# Mutations in a minibinder against a 2'-5' RNA ligase

The target is a 2'-5' RNA ligase from the FCB group.

Target sequence: MLRTRGFSSPLLRSGGKPHLTLAIWEDLDPDLILDDLRDFAKTHRAFPVTFSTVATFGRESGTVFLGPVFTPSLLIVHEQLYRIFGAVKDLSAGLYRPGSWVPHCSLTIGLPPESMPDAILACLELVELPIRGWISEIGLLTFEEDSVHSVRSYRLEEAED

Starting binder sequence: EEYVIDDGEDYREFEAILGRKPKIVVVYIRFHPEFEVEEDSAEYFYNLKRRILDILNEARRRR

All structures are predictions, and every binding outcome is inferred from them rather than measured.

(1) The first variant applies I24A+A42L+L56E to the starting binder, whose Ile24 rests on target Ile24 and Phe143, Ala42 on target Lys17, and Leu56 on target Leu111, Asp118 and Ala119. The modelled interaction gets weaker. In a shifted pose, binder Ala24 keeps only its backbone hydrogen bond, Leu42 meets target Leu12, and Glu56 retains only target Leu111. Lost hydrophobic packing and an acid placed near target Asp118 may both contribute.

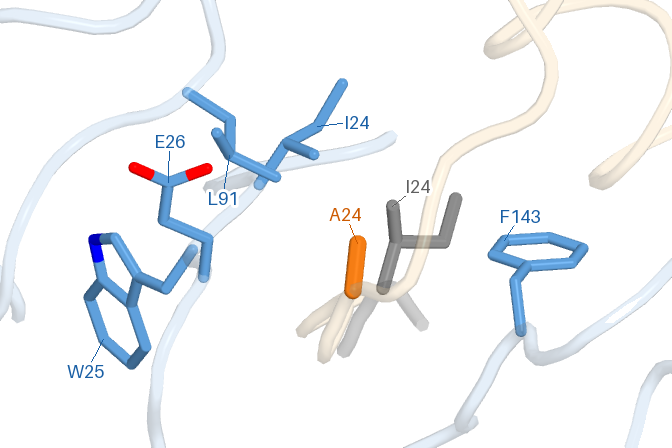
I24A, with the old side chain in gray, the new one in orange, and target residues including Ile24 and Phe143 in blue. The close-ups each come from a single predicted structure, whose polar contacts are dashed; the text goes by what most predictions agree on, which may be fewer bonds.

(2) F14W+R51F changes binder Phe14, which contacts target Ile24 and Ala93, and binder Arg51, which lies against target Leu126. This variant is expected to be a weaker binder than the start. The new Phe51 still meets target Leu126, while the tryptophan moves to target Leu91 and Ser92, perhaps because its larger ring does not fit the original spot.

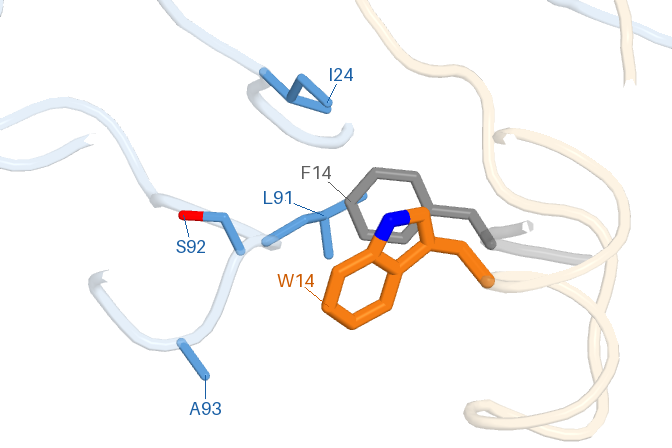
F14W beside target Ile24, Leu91, Ser92 and Ala93.

(3) In V4Y+E34D, the replaced valine touches target Arg3, and the glutamate runs along target Arg132 to Trp134, hydrogen-bonding at both ends. The modelled interaction is essentially unchanged, so the start remains the running best. Binder Tyr4 only grazes target Met1, and binder Asp34 holds only target Arg132. Its backbone bond there survives, which suggests that the lost side-chain contacts matter little.

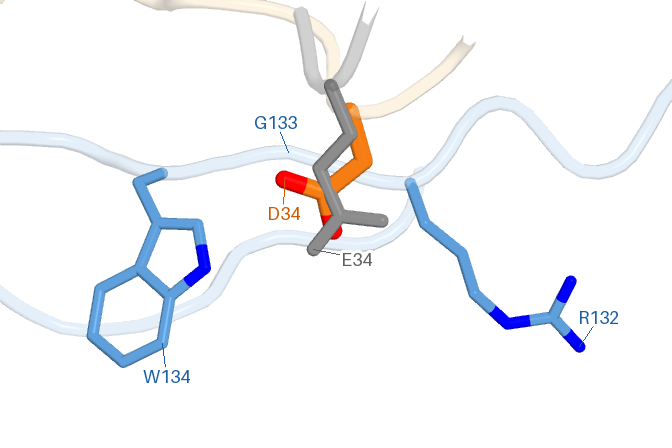
E34D with target Arg132, Gly133 and Trp134.

(4) L48Y+K49Y alters the binder's second helix, where Leu48 meets target Leu126 and Val127, and Lys49 brushes target Ser106 and Leu107. A weaker binder is expected. Binder Tyr48 keeps the same partners, while Tyr49 reaches target Phe7, Leu11 and Leu107 and bonds to the backbone of target Ser106. These gains do not explain the result, though packing is lost elsewhere.

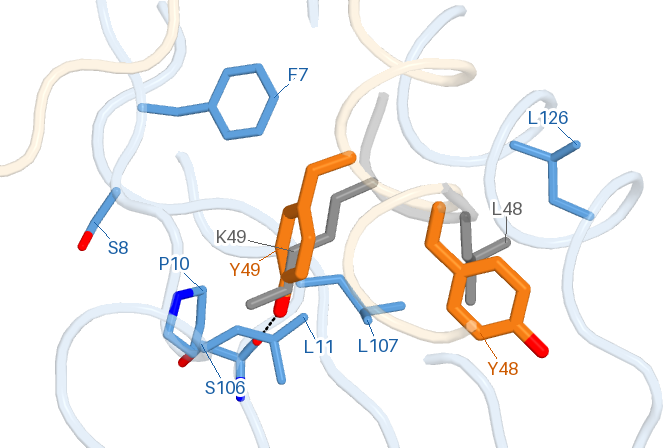
K49Y and L48Y among target Phe7, Leu11, Ser106, Leu107 and Leu126.

(5) R30K+F45L replaces binder Arg30, which touches target Lys17 and forms a salt bridge with target Glu137, and binder Phe45, which covers target Pro18, Leu66 and Ile131. Relative to the start, the modelled interaction weakens. The lysine preserves the salt bridge but leaves target Lys17, and the leucine reaches only target Pro18. Poorer filling of that hydrophobic patch is a plausible cause.

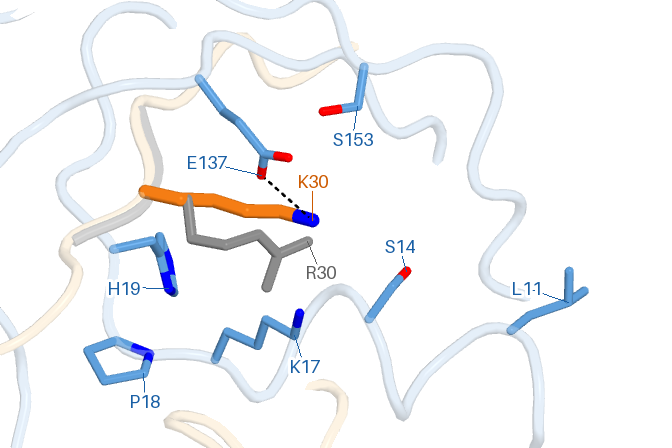
R30K near target Lys17, His19 and Glu137.

(6) R20D+K49D+L56M affects binder Arg20, salt-bridged to target Glu26; binder Lys49, at the edge of target Ser106 and Leu107; and binder Leu56, on target Leu111, Asp118 and Ala119. The result is expected to bind more weakly. The pose moves, binder Asp20 has no lasting partner, Asp49 bonds to target Ser9, and Met56 trades target Leu111 for Phe7. Reversing the charge opposite target Glu26 probably contributes.

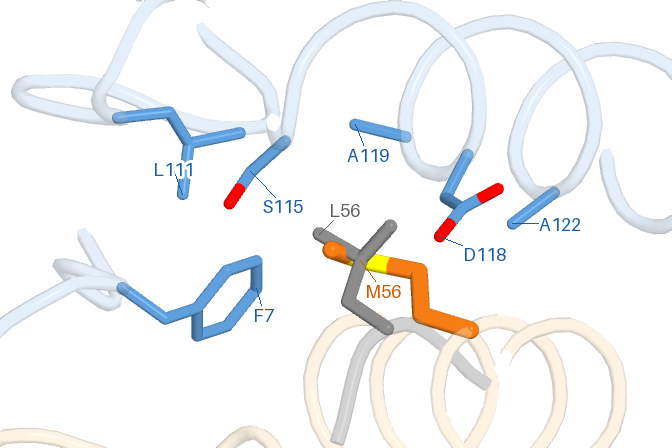
L56M with target Phe7, Leu111, Asp118 and Ala119.

(7) Y3T+E34G removes a loop tyrosine that lies on target Leu111 and Pro112 and bonds to target Ser115, along with the glutamate beside target Arg132 to Trp134. Predicted binding stays about level, and the start is retained. Binder Thr3 makes no stable contact, and Gly34 keeps just the backbone bond to target Arg132. Neither original side chain appears essential in this pose.

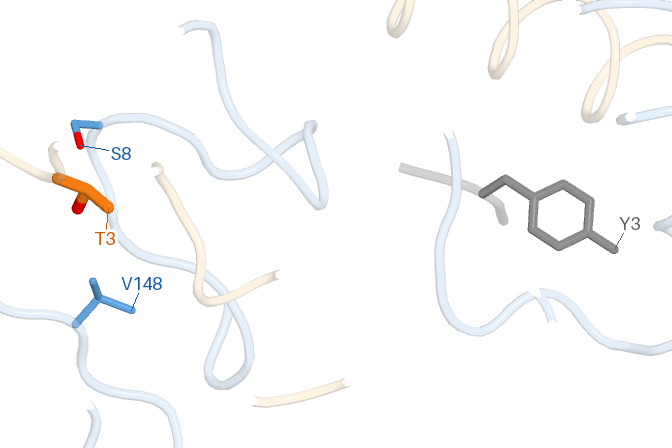
Y3T with target Ser8 and Val148, the old binder superimposed on the new pose.

(8) L18F+P33I changes two marginal contacts: binder Leu18 skims target Glu26, and binder Pro33 skims target Arg132 and Gly133. The modelled interaction gets stronger, and this variant becomes the running best. The phenylalanine now sits on target Ala93 and the isoleucine on target Ile131, while binder Arg30 gains a backbone bond to target Ser136. Added hydrophobic packing may help, as may replacing a strand proline, whose backbone cannot donate a hydrogen bond.

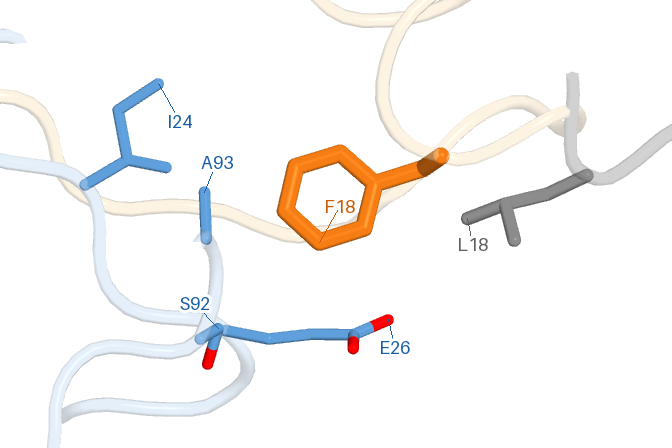
L18F with target Ile24, Glu26, Ser92 and Ala93, the old binder superimposed on the new pose.

(9) H32Y+F45L+L56R is made on that design, in which binder His32 pairs with the backbone of target Trp134, Phe45 contacts target Pro18 and Leu66, and Leu56 contacts target Leu111, Asp118 and Ala119. The modelled interaction becomes much weaker. Binder Tyr32 adds packing on target Trp134, Leu45 exchanges target Leu66 for Cys105, and Arg56 lies on target Ser115 and Asp118. Binder Tyr3 also loses its hold nearby. A charge in place of the leucine may disrupt the patch around target Leu111, compounded by the missing ring at binder position 45.

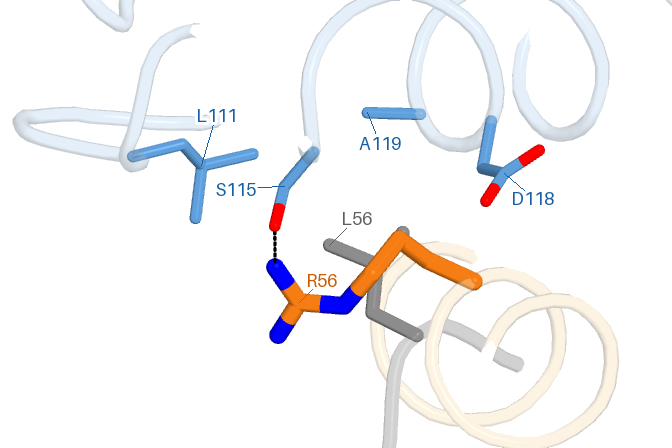
L56R beside target Leu111, Ser115, Asp118 and Ala119.

(10) F31L+I55R replaces binder Phe31, backbone-bonded to target Pro18 and nestled among target residues including Val49, Phe51 and Ile135, and binder Ile55, on target Ala122 and Leu126. This variant is expected to be a stronger binder and is carried forward. Binder Arg55 keeps both contacts and adds a salt bridge to target Glu125. Binder Leu31 now pairs with target Leu20 and touches target Leu22, Ile135 and Ile138, indicating that the strand has slid by two residues. The new register, the salt bridge or both could account for the gain.

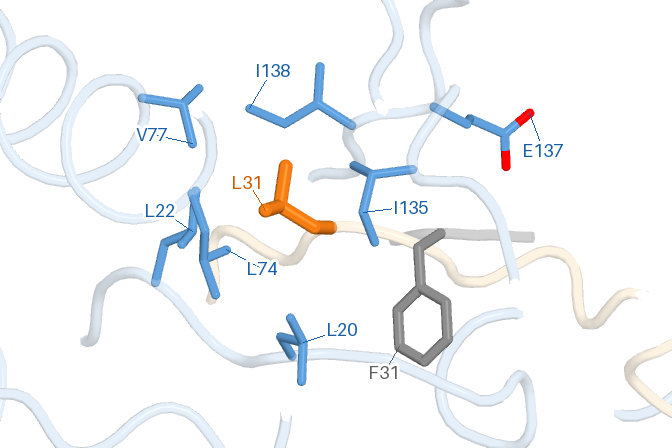
F31L with target Leu20, Leu22, Ile135 and Ile138, the old binder superimposed on the new pose.

(11) Y28L+E36D acts on the shifted interface, where binder Tyr28 lies on target Ile24 and Phe143, and binder Glu36 engages target Arg132 and Trp134. The modelled interaction hardly changes, and the running best stands. The leucine keeps both partners and adds packing on target Leu141, while the aspartate lets go of target Trp134. Both backbone bonds persist, which may explain the tolerance.

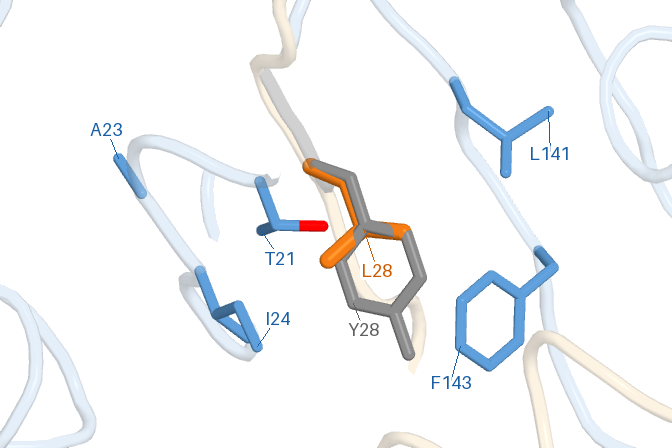
Y28L against target Ile24, Leu141 and Phe143.

(12) R30S+K49M exchanges binder Arg30, which bonds to target His19 and touches target Thr21, and binder Lys49, now resting on target Leu107. Binding is predicted to weaken. The serine keeps the backbone pairing and some contact with target His19 but loses the hydrogen bond to it, and the methionine scarcely reaches target Leu107. The serine is probably too short, although the two effects cannot be separated.

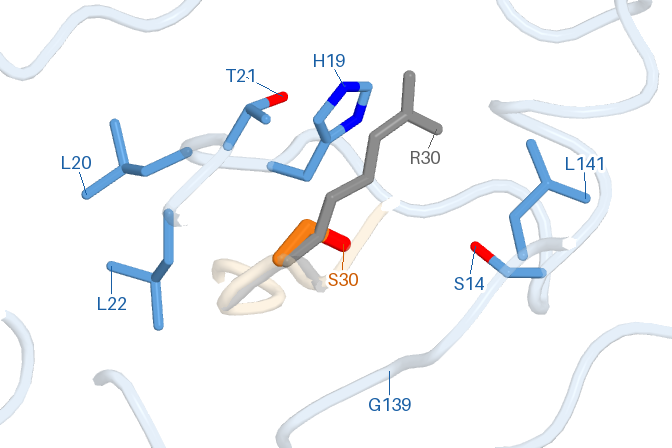
R30S with target His19, Thr21 and Gly139.

(13) Y11R+V25D+A42V changes binder Tyr11, on target Phe143, Glu145 and Asp146; binder Val25, backbone-paired with target Asp27; and binder Ala42, just touching target Pro18. The modelled interaction strengthens, and all three mutations are kept. Binder Val42 meets target Lys17, and binder Arg12 gains target Ile109. That packing may help, but the contacts explain the gain poorly: binder Arg11 makes only glancing contact, and Asp25 keeps its backbone bond while sitting near the like charge of target Glu144.

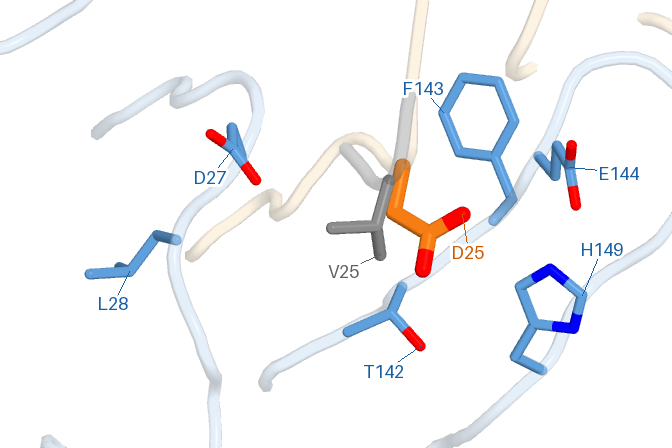
V25D near target Asp27, Leu28 and Glu144.

(14) In V4S+R11M+V27P, binder Val4 and Arg11 start with only faint contacts, whereas Val27 pairs with the backbone of target Trp25 and fits among target Trp25, Leu28, Leu140 and Thr142. The variant is expected to be a weaker binder than the running best. The pose changes, with binder Ser4 free, Met11 on target Phe143 and Asp146 to Val148, and Pro27 displaced to target Asp27 and Leu28. Proline likely disturbs the strand pairing more than the methionine can offset.

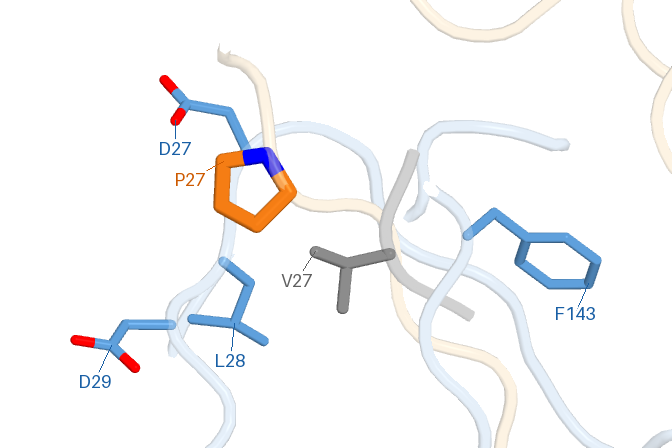
V27P with target Asp27, Leu28 and Phe143, the old binder superimposed on the new pose.

(15) R12H+E34D shortens binder Arg12, which leans on target Ile109, and binder Glu34, now salt-bridged to target Arg155. Here the modelled interaction gets weaker. The histidine hardly reaches target Ile109, and the aspartate keeps its backbone bond to target Trp134 but loses the salt bridge. E34D may be tolerated in variant 3 because the original register offers no such bridge to lose.

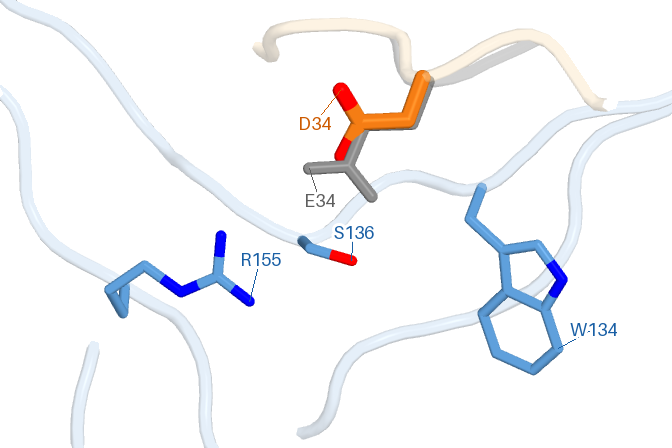
E34D with target Trp134, Ser136 and Arg155.

(16) D10W+D25L replaces binder Asp10, on target Leu141 and Phe143, and binder Asp25, paired with target Asp27 and close to target Glu144. A far weaker binder is expected. Binder Trp10 only grazes target Glu26, while Leu25 takes over the pocket of target Trp25, Leu28, Leu140 and Thr142, and the nearby backbone bonds revert to the starting register. Leucine may draw the strand back, although valine at this position is compatible with either register and the bulky tryptophan could also be responsible.

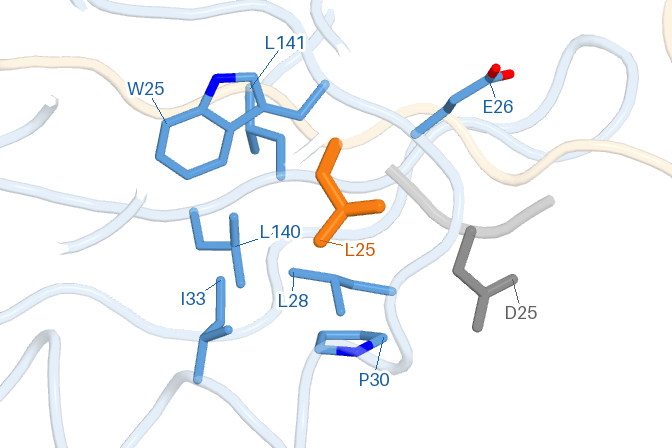
D25L with target Trp25, Leu28, Pro30 and Leu140, the old binder superimposed on the new pose.

The best design overall is variant 13, which carries Y11R+L18F+V25D+F31L+P33I+A42V+I55R and is expected to be a much stronger binder than the start. Its interface is predicted with confidence.

Final binder sequence: EEYVIDDGEDRREFEAIFGRKPKIDVVYIRLHIEFEVEEDSVEYFYNLKRRILDRLNEARRRR

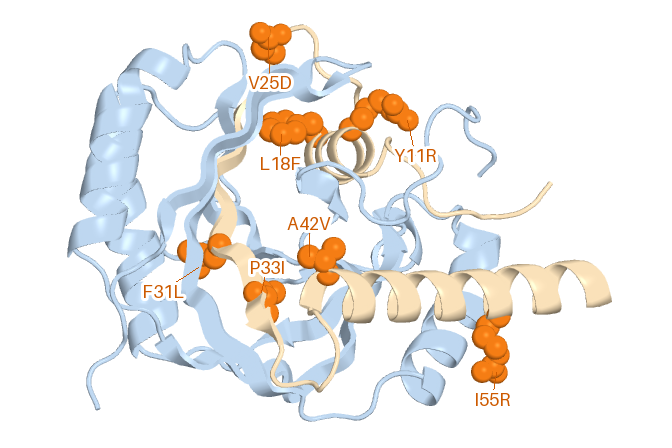
The final complex, with the target in pale blue, the binder in pale orange, and side chains that differ from the start as orange spheres.

The predictions favor a binder whose residues 25 to 36 pair backbone to backbone with the target in the shifted register. Binder Val27, Ile29, Leu31, Ile33 and Phe35 form an alternating hydrophobic row against a surface that includes target Trp25, Leu22, Ile138, Ile135 and Phe51. Between them, binder position 28 accepts tyrosine or leucine, while long charged side chains appear preferable at 30 and 34, where arginine reaches target His19 and glutamate reaches target Arg155.

On the binder's helices, the predictions favor phenylalanine at 14 and 18 near target Ile24 and at 45 on target Pro18, lysine at 49 on target Leu107, and leucine at 56 beside target Leu111. Binder arginines at 20 and 55 complement target Glu26 and Glu125. The changes to avoid are proline within the strand, shorter side chains at 30 or 45, a charge at 56, an acid at 20, and bulky hydrophobic replacements for the aspartates at 10 and 25. Because every variant combines mutations, each single-position preference remains an inference.